Researcher: The target is a winged helix-turn-helix transcriptional regulator from Cyanophyceae, possibly just one domain of it: MPKSSSRVRFPASYLGQLTQLLQLLSDETRLSLVLWLAQGESSVSELCAELKLPQSTVSHHLGLLRLAGLVQSRRQGRQVYYHINQVLWRRMASSFFDHLPEGEVRRLTLDRFVIQELP

The starting binder is a nanobody: EVQLVESGGGLVQPGGSLRLSCTTSTSISIFTELGWYRQAPGKQRELVASIAALGFTGYADSMKGRFTISRDNARNTVFLEMNNLTTEDTAVYYCNAIRDTAARGITDYWGQGTQVTVSS

In silico complex, binder last:
Amino acid sequence: MPKSSSRVRFPASYLGQLTQLLQLLSDETRLSLVLWLAQGESSVSELCAELKLPQSTVSHHLGLLRLAGLVQSRRQGRQVYYHINQVLWRRMASSFFDHLPEGEVRRLTLDRFVIQELP
Amino acid sequence: EVQLVESGGGLVQPGGSLRLSCTTSTSISIFTELGWYRQAPGKQRELVASIAALGFTGYADSMKGRFTISRDNARNTVFLEMNNLTTEDTAVYYCNAIRDTAARGITDYWGQGTQVTVSS
């Protein structure tokens, strides 16, 4: 252990929750859907066109994401739109950074890669 | 038909603790979010705490550190542990559950509420 370290341990319960999130996102299709939706709301037909996948496949993966609360659906006429559930993602981020040492800006650094709390 | 039944309310002295329970008639796994709201006389209903399907929690700023939300999926129950209660915590506490389906969108379900009274 480093002397005078401000290192913290993540609680086992939180690690379990984060692991389940990462396992859900470990599928290339679900990860692609999340990354696309992070950039803006999209209809199911737009997602099918962008990912070049059948509607049954896209709808299946969106259903898994929706049940977990990572995305939310919105019906407009005959179209179903999806968007990122920003409230849930904000809660996950707050929980993560709440476990890091307090400072001017809370962050976790992996060499040149940084996970940083946004204002 | 989804039913939410709260229990555990009552009269408690300032500084005291209570544990609220909310039992659902269906599997708790169909909900994307479960939570507790409260309403004091003459005030609007306000969020107290919530827990997402993956277990991530959220709290109103004034409850942070004093209240803890948790869930027991096997018992289809969500809990609110309330510590260091003050008279400002006196309210009716409501259980809330949210379901999101592509066919119907977001649907809210509410319990009938349980009274919490903090007085000396």

Numbering runs sequentially along each chain. How does the nanobody sit?

Modeller: Its CDR2 lies against the target's helices. Binder F56 meets target Y14, Q17 and M92, L54 meets L21 and A68, and the G55 backbone hydrogen-bonds to Q17. Binder E33 and S50 engage target R91, while in CDR3, D100 holds target R66 and strand residue S73. All structures and binding changes here are computed, not measured.

Researcher: The first design combines S50Y, F56Y and A102W. Besides the contacts you describe, binder A102 grazes target R66, S73, V80 and Y82. What happens?

Modeller: It is predicted to bind far more weakly, with no reliable pose. Three larger side chains may crowd the interface, but their effects can't be separated.

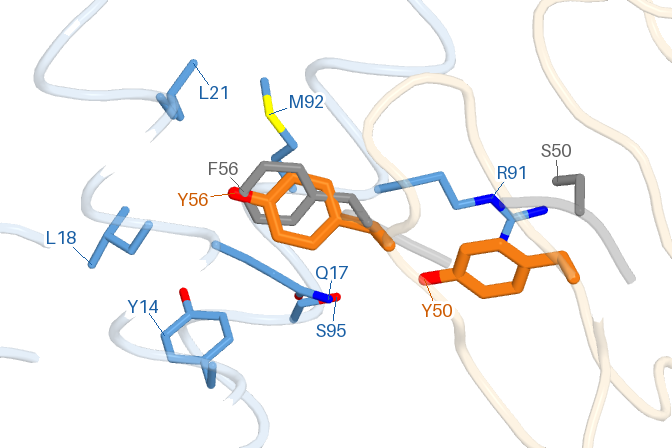
F56Y and S50Y near target Y14, Q17, R91 and M92, with old side chains gray, new ones orange and target residues blue. These views use one predicted model apiece and draw its polar contacts as dashes; the description keeps to bonds found in a majority of the models.

Researcher: What about F56W alone, replacing the ring against target Y14, Q17 and M92?

Modeller: That is predicted to boost binding, and it becomes the current lead. Tryptophan keeps those partners and adds target L18, L21, L88 and S95, so its broader ring probably fills this largely hydrophobic pocket better. The gain comes although binder L54 leaves L21 and framework K64 loses a salt bridge to target D98.

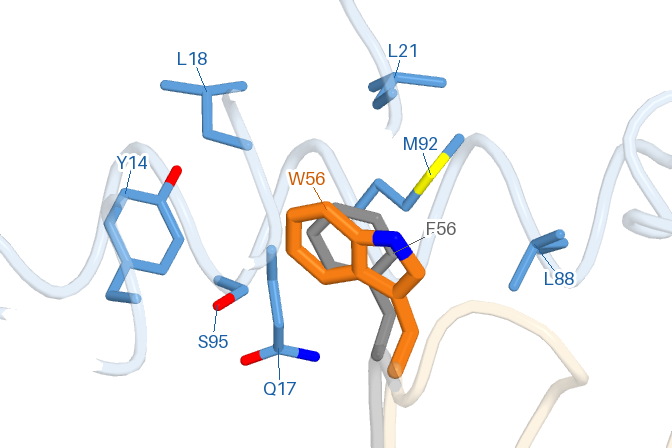
F56W among target Y14, Q17, L18, L21, L88, M92 and S95.

Researcher: Next come T32S, A53F and G58D. Binder T32 in CDR1 rests on target L67, A53 rests on A68, and G58 hardly reaches R91.

Modeller: A predicted gain, and the current lead takes all three. S32 keeps L67, F53 covers both L67 and A68, and D58 lies against R91, though binder S50 loses its hydrogen bond there. A ring over hydrophobic residues and an acid beside arginine are both plausible contributors.

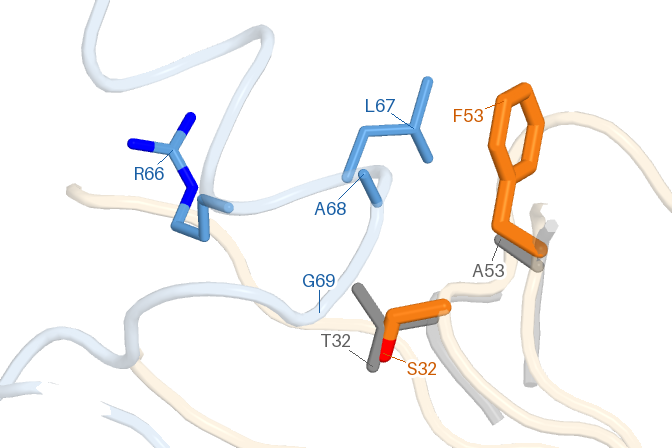
T32S and A53F beside target L67 and A68.

Researcher: And S32A, L54F and A103D? Binder S32 touches target L67, L54 sits by A68 and originally L21, and A103 brushes R75.

Modeller: These are predicted to diminish binding sharply, leaving no trustworthy pose. Phenylalanine may be too bulky at 54, but either of the other mutations could be responsible.

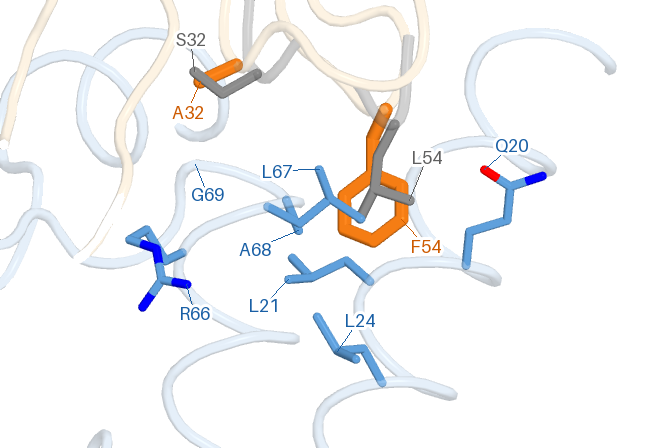
L54F and S32A near target Q20, L21, L24, L67 and A68.

Researcher: Suppose F53A and W56F restore the original residues. Binder F53 covers target L67 and A68, while W56 fills its pocket and now makes a backbone hydrogen bond to R91.

Modeller: That design is inferior by the score. A53 touches only A68, and F56 retains just Q17, M92 and the backbone bond. Less buried hydrophobic surface is the likely cost, though the pair doesn't show which position matters more.

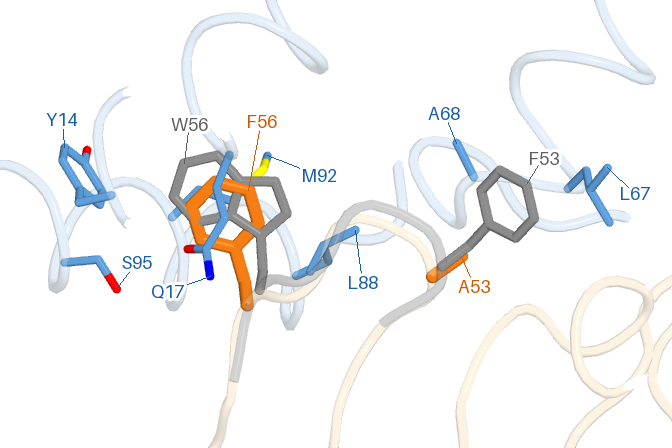
W56F and F53A with target Y14, Q17, L67, A68 and M92.

Researcher: In CDR3, binder A102 skims target R66, R75, V80 and Y82, and I106 leans on Q72. How do A102S and I106Y fare?

Modeller: They bring a large predicted loss, and the binder has no dependable placement. Serine may suit the surface near V80 poorly, or tyrosine may not fit beside Q72.

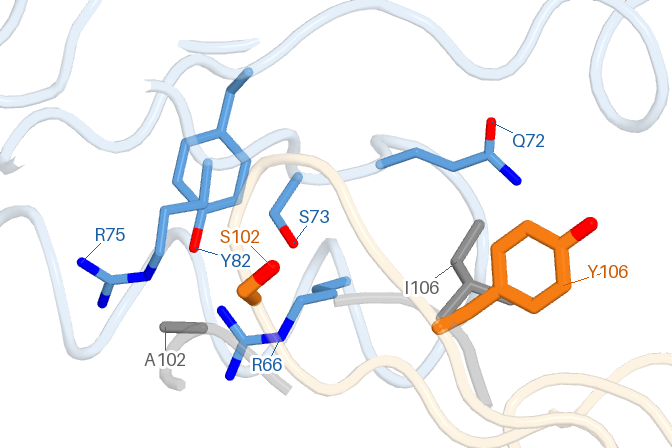
A102S and I106Y laid onto the earlier design's pose, near target R66, Q72, R75 and Y82.

Researcher: What of A102P and A103P, where the two alanines only graze the target around R66, R75 and V80?

Modeller: This design is predicted to bind more tightly and becomes the current lead. Binder P102 settles against target R66 and V80, while P103 only brushes R75 and V80. Proline offers a compact nonpolar ring and restricts the backbone, so the pair may hold CDR3 in a suitable shape.

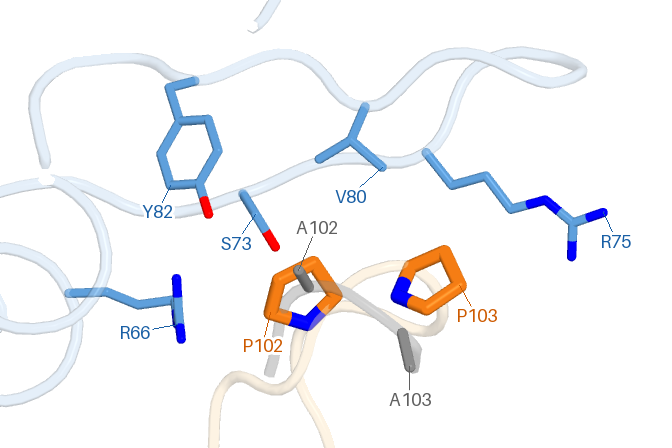
A102P and A103P beside target R66, R75 and V80.

Researcher: Now F53S, D58E and D100N. Binder F53 covers target L67 and A68, D58 meets R91, and D100 hydrogen-bonds to R66 through its backbone and to both backbone and side chain of S73.

Modeller: It is far inferior by the score, with no credible pose. It removes a ring, lengthens one acid and neutralizes another, and any of these could matter.

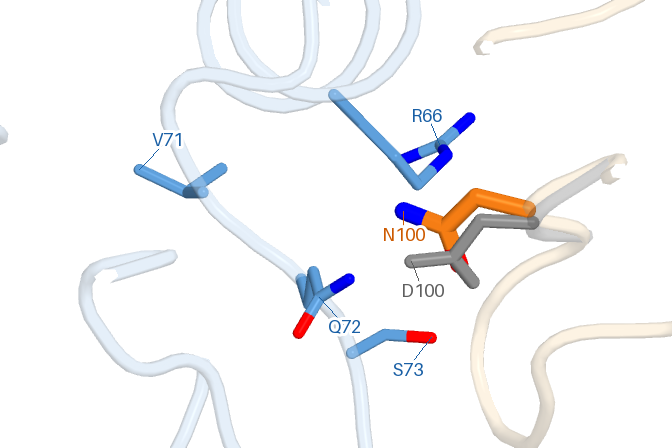
D100N laid onto the earlier design's pose, near target R66, Q72 and S73.

Researcher: Binder I30 in CDR1 makes only glancing contact with target L67. Does I30S alter anything?

Modeller: Predicted binding is essentially unchanged, so the current lead keeps isoleucine. Serine grazes L67 too, suggesting that this peripheral side chain contributes little.

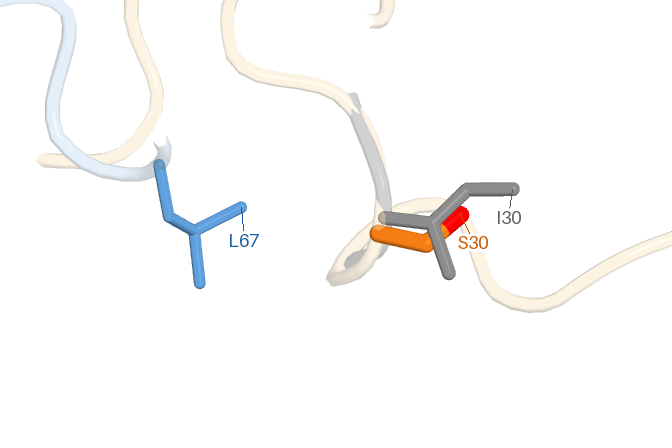
I30S beside target L67.

Researcher: How about T57R with R104S? Binder T57 just reaches target R91, and R104 has no lasting target contact.

Modeller: The pair is predicted to diminish binding greatly, and no pose is convincing. An arginine near R91 could be repelled, though R104 may have a role that its contacts don't reveal.

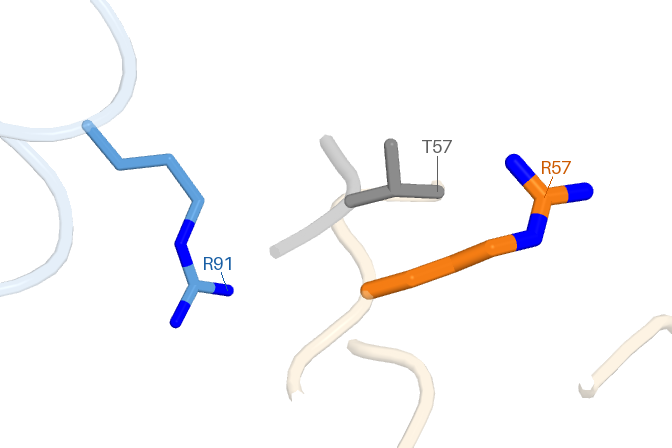
T57R near target R91.

Researcher: And T57Y with D100Y, changing that light R91 contact and the aspartate bonded to target R66 and S73?

Modeller: Much weaker binding is predicted, without a settled pose. Tyrosine probably can't reproduce the short aspartate's bonds to S73. Both designs replacing D100 fare badly, but each carries other mutations.

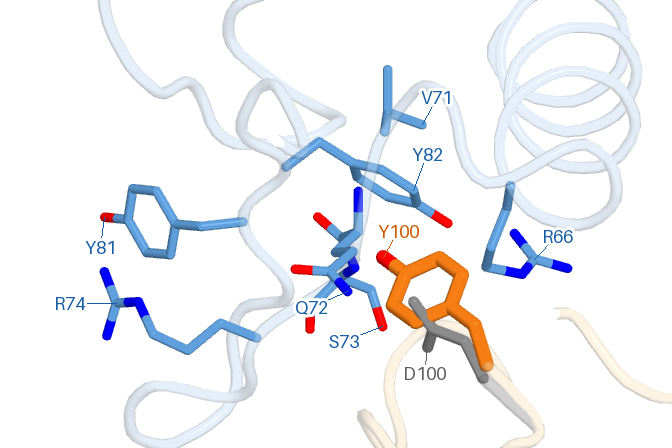
D100Y laid onto the earlier design's pose, near target R66, Q72, S73 and Y82.

Researcher: Then F31W and P102S. Binder F31 skims target L67, and P102 rests against R66 and V80.

Modeller: The predicted loss is large, and the pose is uncertain. Serine would give up proline's nonpolar ring and rigidity, although the bigger ring at 31 could also interfere.

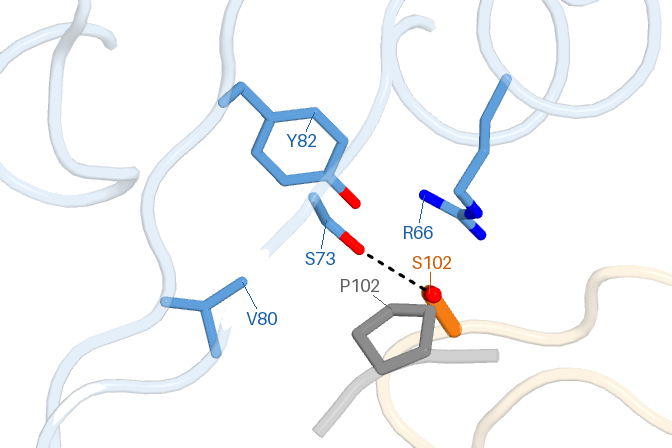
P102S near target R66, S73, V80 and Y82.

Researcher: What if I30S joins A52S and I106V? Binder I30 grazes target L67, A52 grazes L88 and R91, and I106 lies on Q72.

Modeller: That is superior by the score, and all three enter the current lead. S52 now presses against L88, V106 keeps Q72, and S30 still grazes L67, while binder L54 loses a contact with target Q20. Since I30S alone made little predicted difference, a better fit at 52 or 106 is the likelier cause.

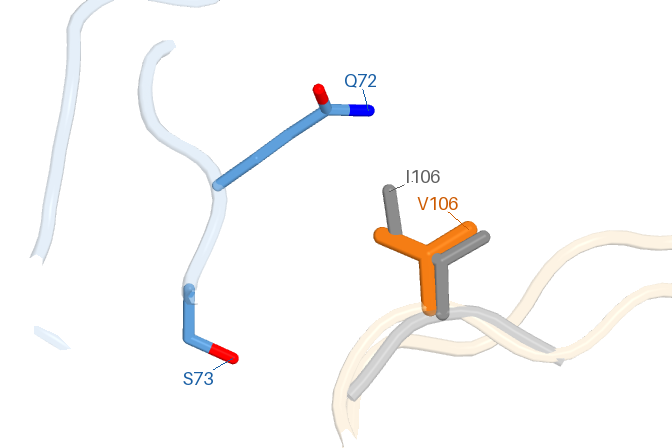
I106V beside target Q72 and S73.

Researcher: Consider F53A, W56F and P102A together. Binder F53 covers target L67 and A68, W56 fills the helical pocket, and P102 meets R66, S73 and V80.

Modeller: This is predicted to bind far more weakly. A53 loses L67, as does binder S32, and A102 merely brushes its neighbors. F56 keeps Q17, L21, M92 and the backbone bond to R91. Thinner packing at several sites probably adds up.

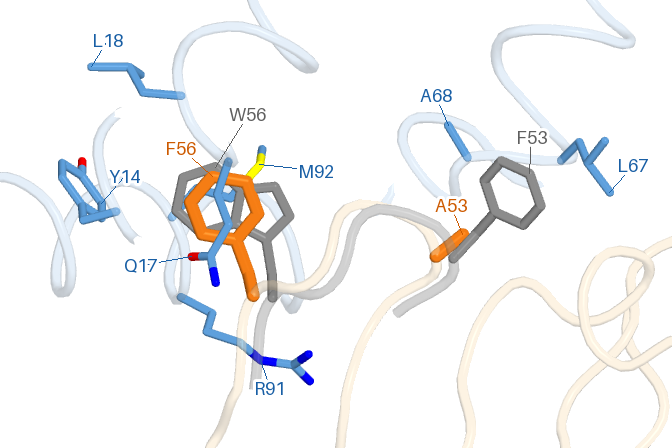
W56F and F53A with target Y14, Q17, L18, L67, A68 and M92.

Researcher: And W56F by itself, replacing the ring that spans target Y14, Q17, L18, L21, L88, M92 and S95?

Modeller: It is about level by the score, and the current lead keeps W56. Phenylalanine retains only Q17, M92 and the R91 backbone bond, so the contacts don't explain the tie. Perhaps the intervening mutations make tryptophan less necessary. The result also points to F53A, P102A or both as the source of the preceding predicted loss.

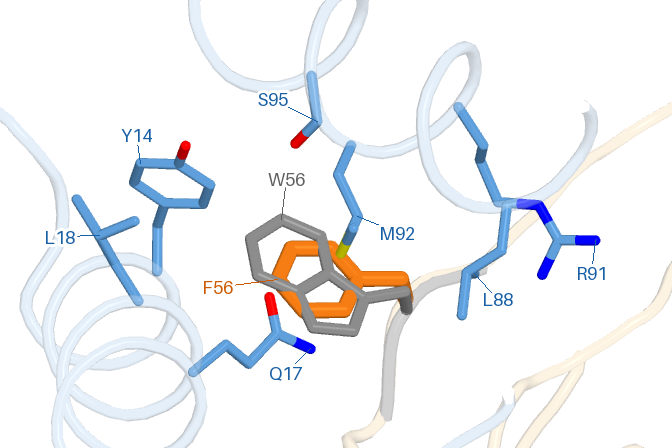
W56F among target Y14, Q17, L18, L88, R91 and M92.

Researcher: What about S32Q and S50G? Binder S32 touches target L67, and S50 is now only marginally in contact with R91.

Modeller: They give a steep predicted loss. Q32 reaches R66 as well as L67, and G50 has no stable contact. Binder W56 gains packing against R91, but S52 loses L88 and P102 loses V80. The longer glutamine may shift the binder, or glycine may loosen the base of CDR2.

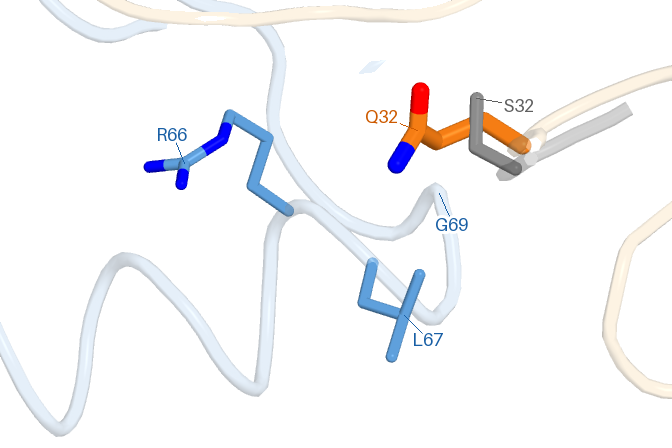
S32Q beside target R66, L67 and G69.

Researcher: Which design is best overall?

Modeller: The one carrying I30S, T32S, A52S, A53F, F56W, G58D, A102P, A103P and I106V. It has a confidently modelled interface and is predicted to bind far more tightly than the start: EVQLVESGGGLVQPGGSLRLSCTTSTSISSFSELGWYRQAPGKQRELVASISFLGWTDYADSMKGRFTISRDNARNTVFLEMNNLTTEDTAVYYCNAIRDTPPRGVTDYWGQGTQVTVSS

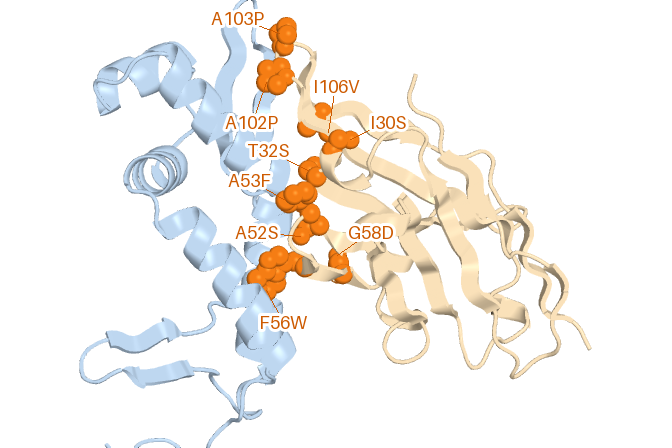
The final complex, with the target pale blue, the binder pale orange and side chains that differ from the start as orange spheres.

Researcher: So what does this target want from a binder?

Modeller: The predictions favor an aromatic residue at binder 56, in the pocket around target Q17, L21 and M92. Tryptophan helps early, though phenylalanine later does about as well. They also favor covering target L67 and A68 with F53 and L54, with small serines at 32 and 52, and placing the acids E33 and D58 by target R91. On the strand side, the favored CDR3 has D100 bonded to R66 and S73, prolines at 102 and 103 near V80, and a modest aliphatic residue at 106 against Q72.

The predictions argue against replacing D100, shrinking both 53 and 102, putting serine at 102, adding positive charge near R91, or adding bulk at 32, 54, 57 or 106. Those cautions all come from combined mutations, so each remains tentative.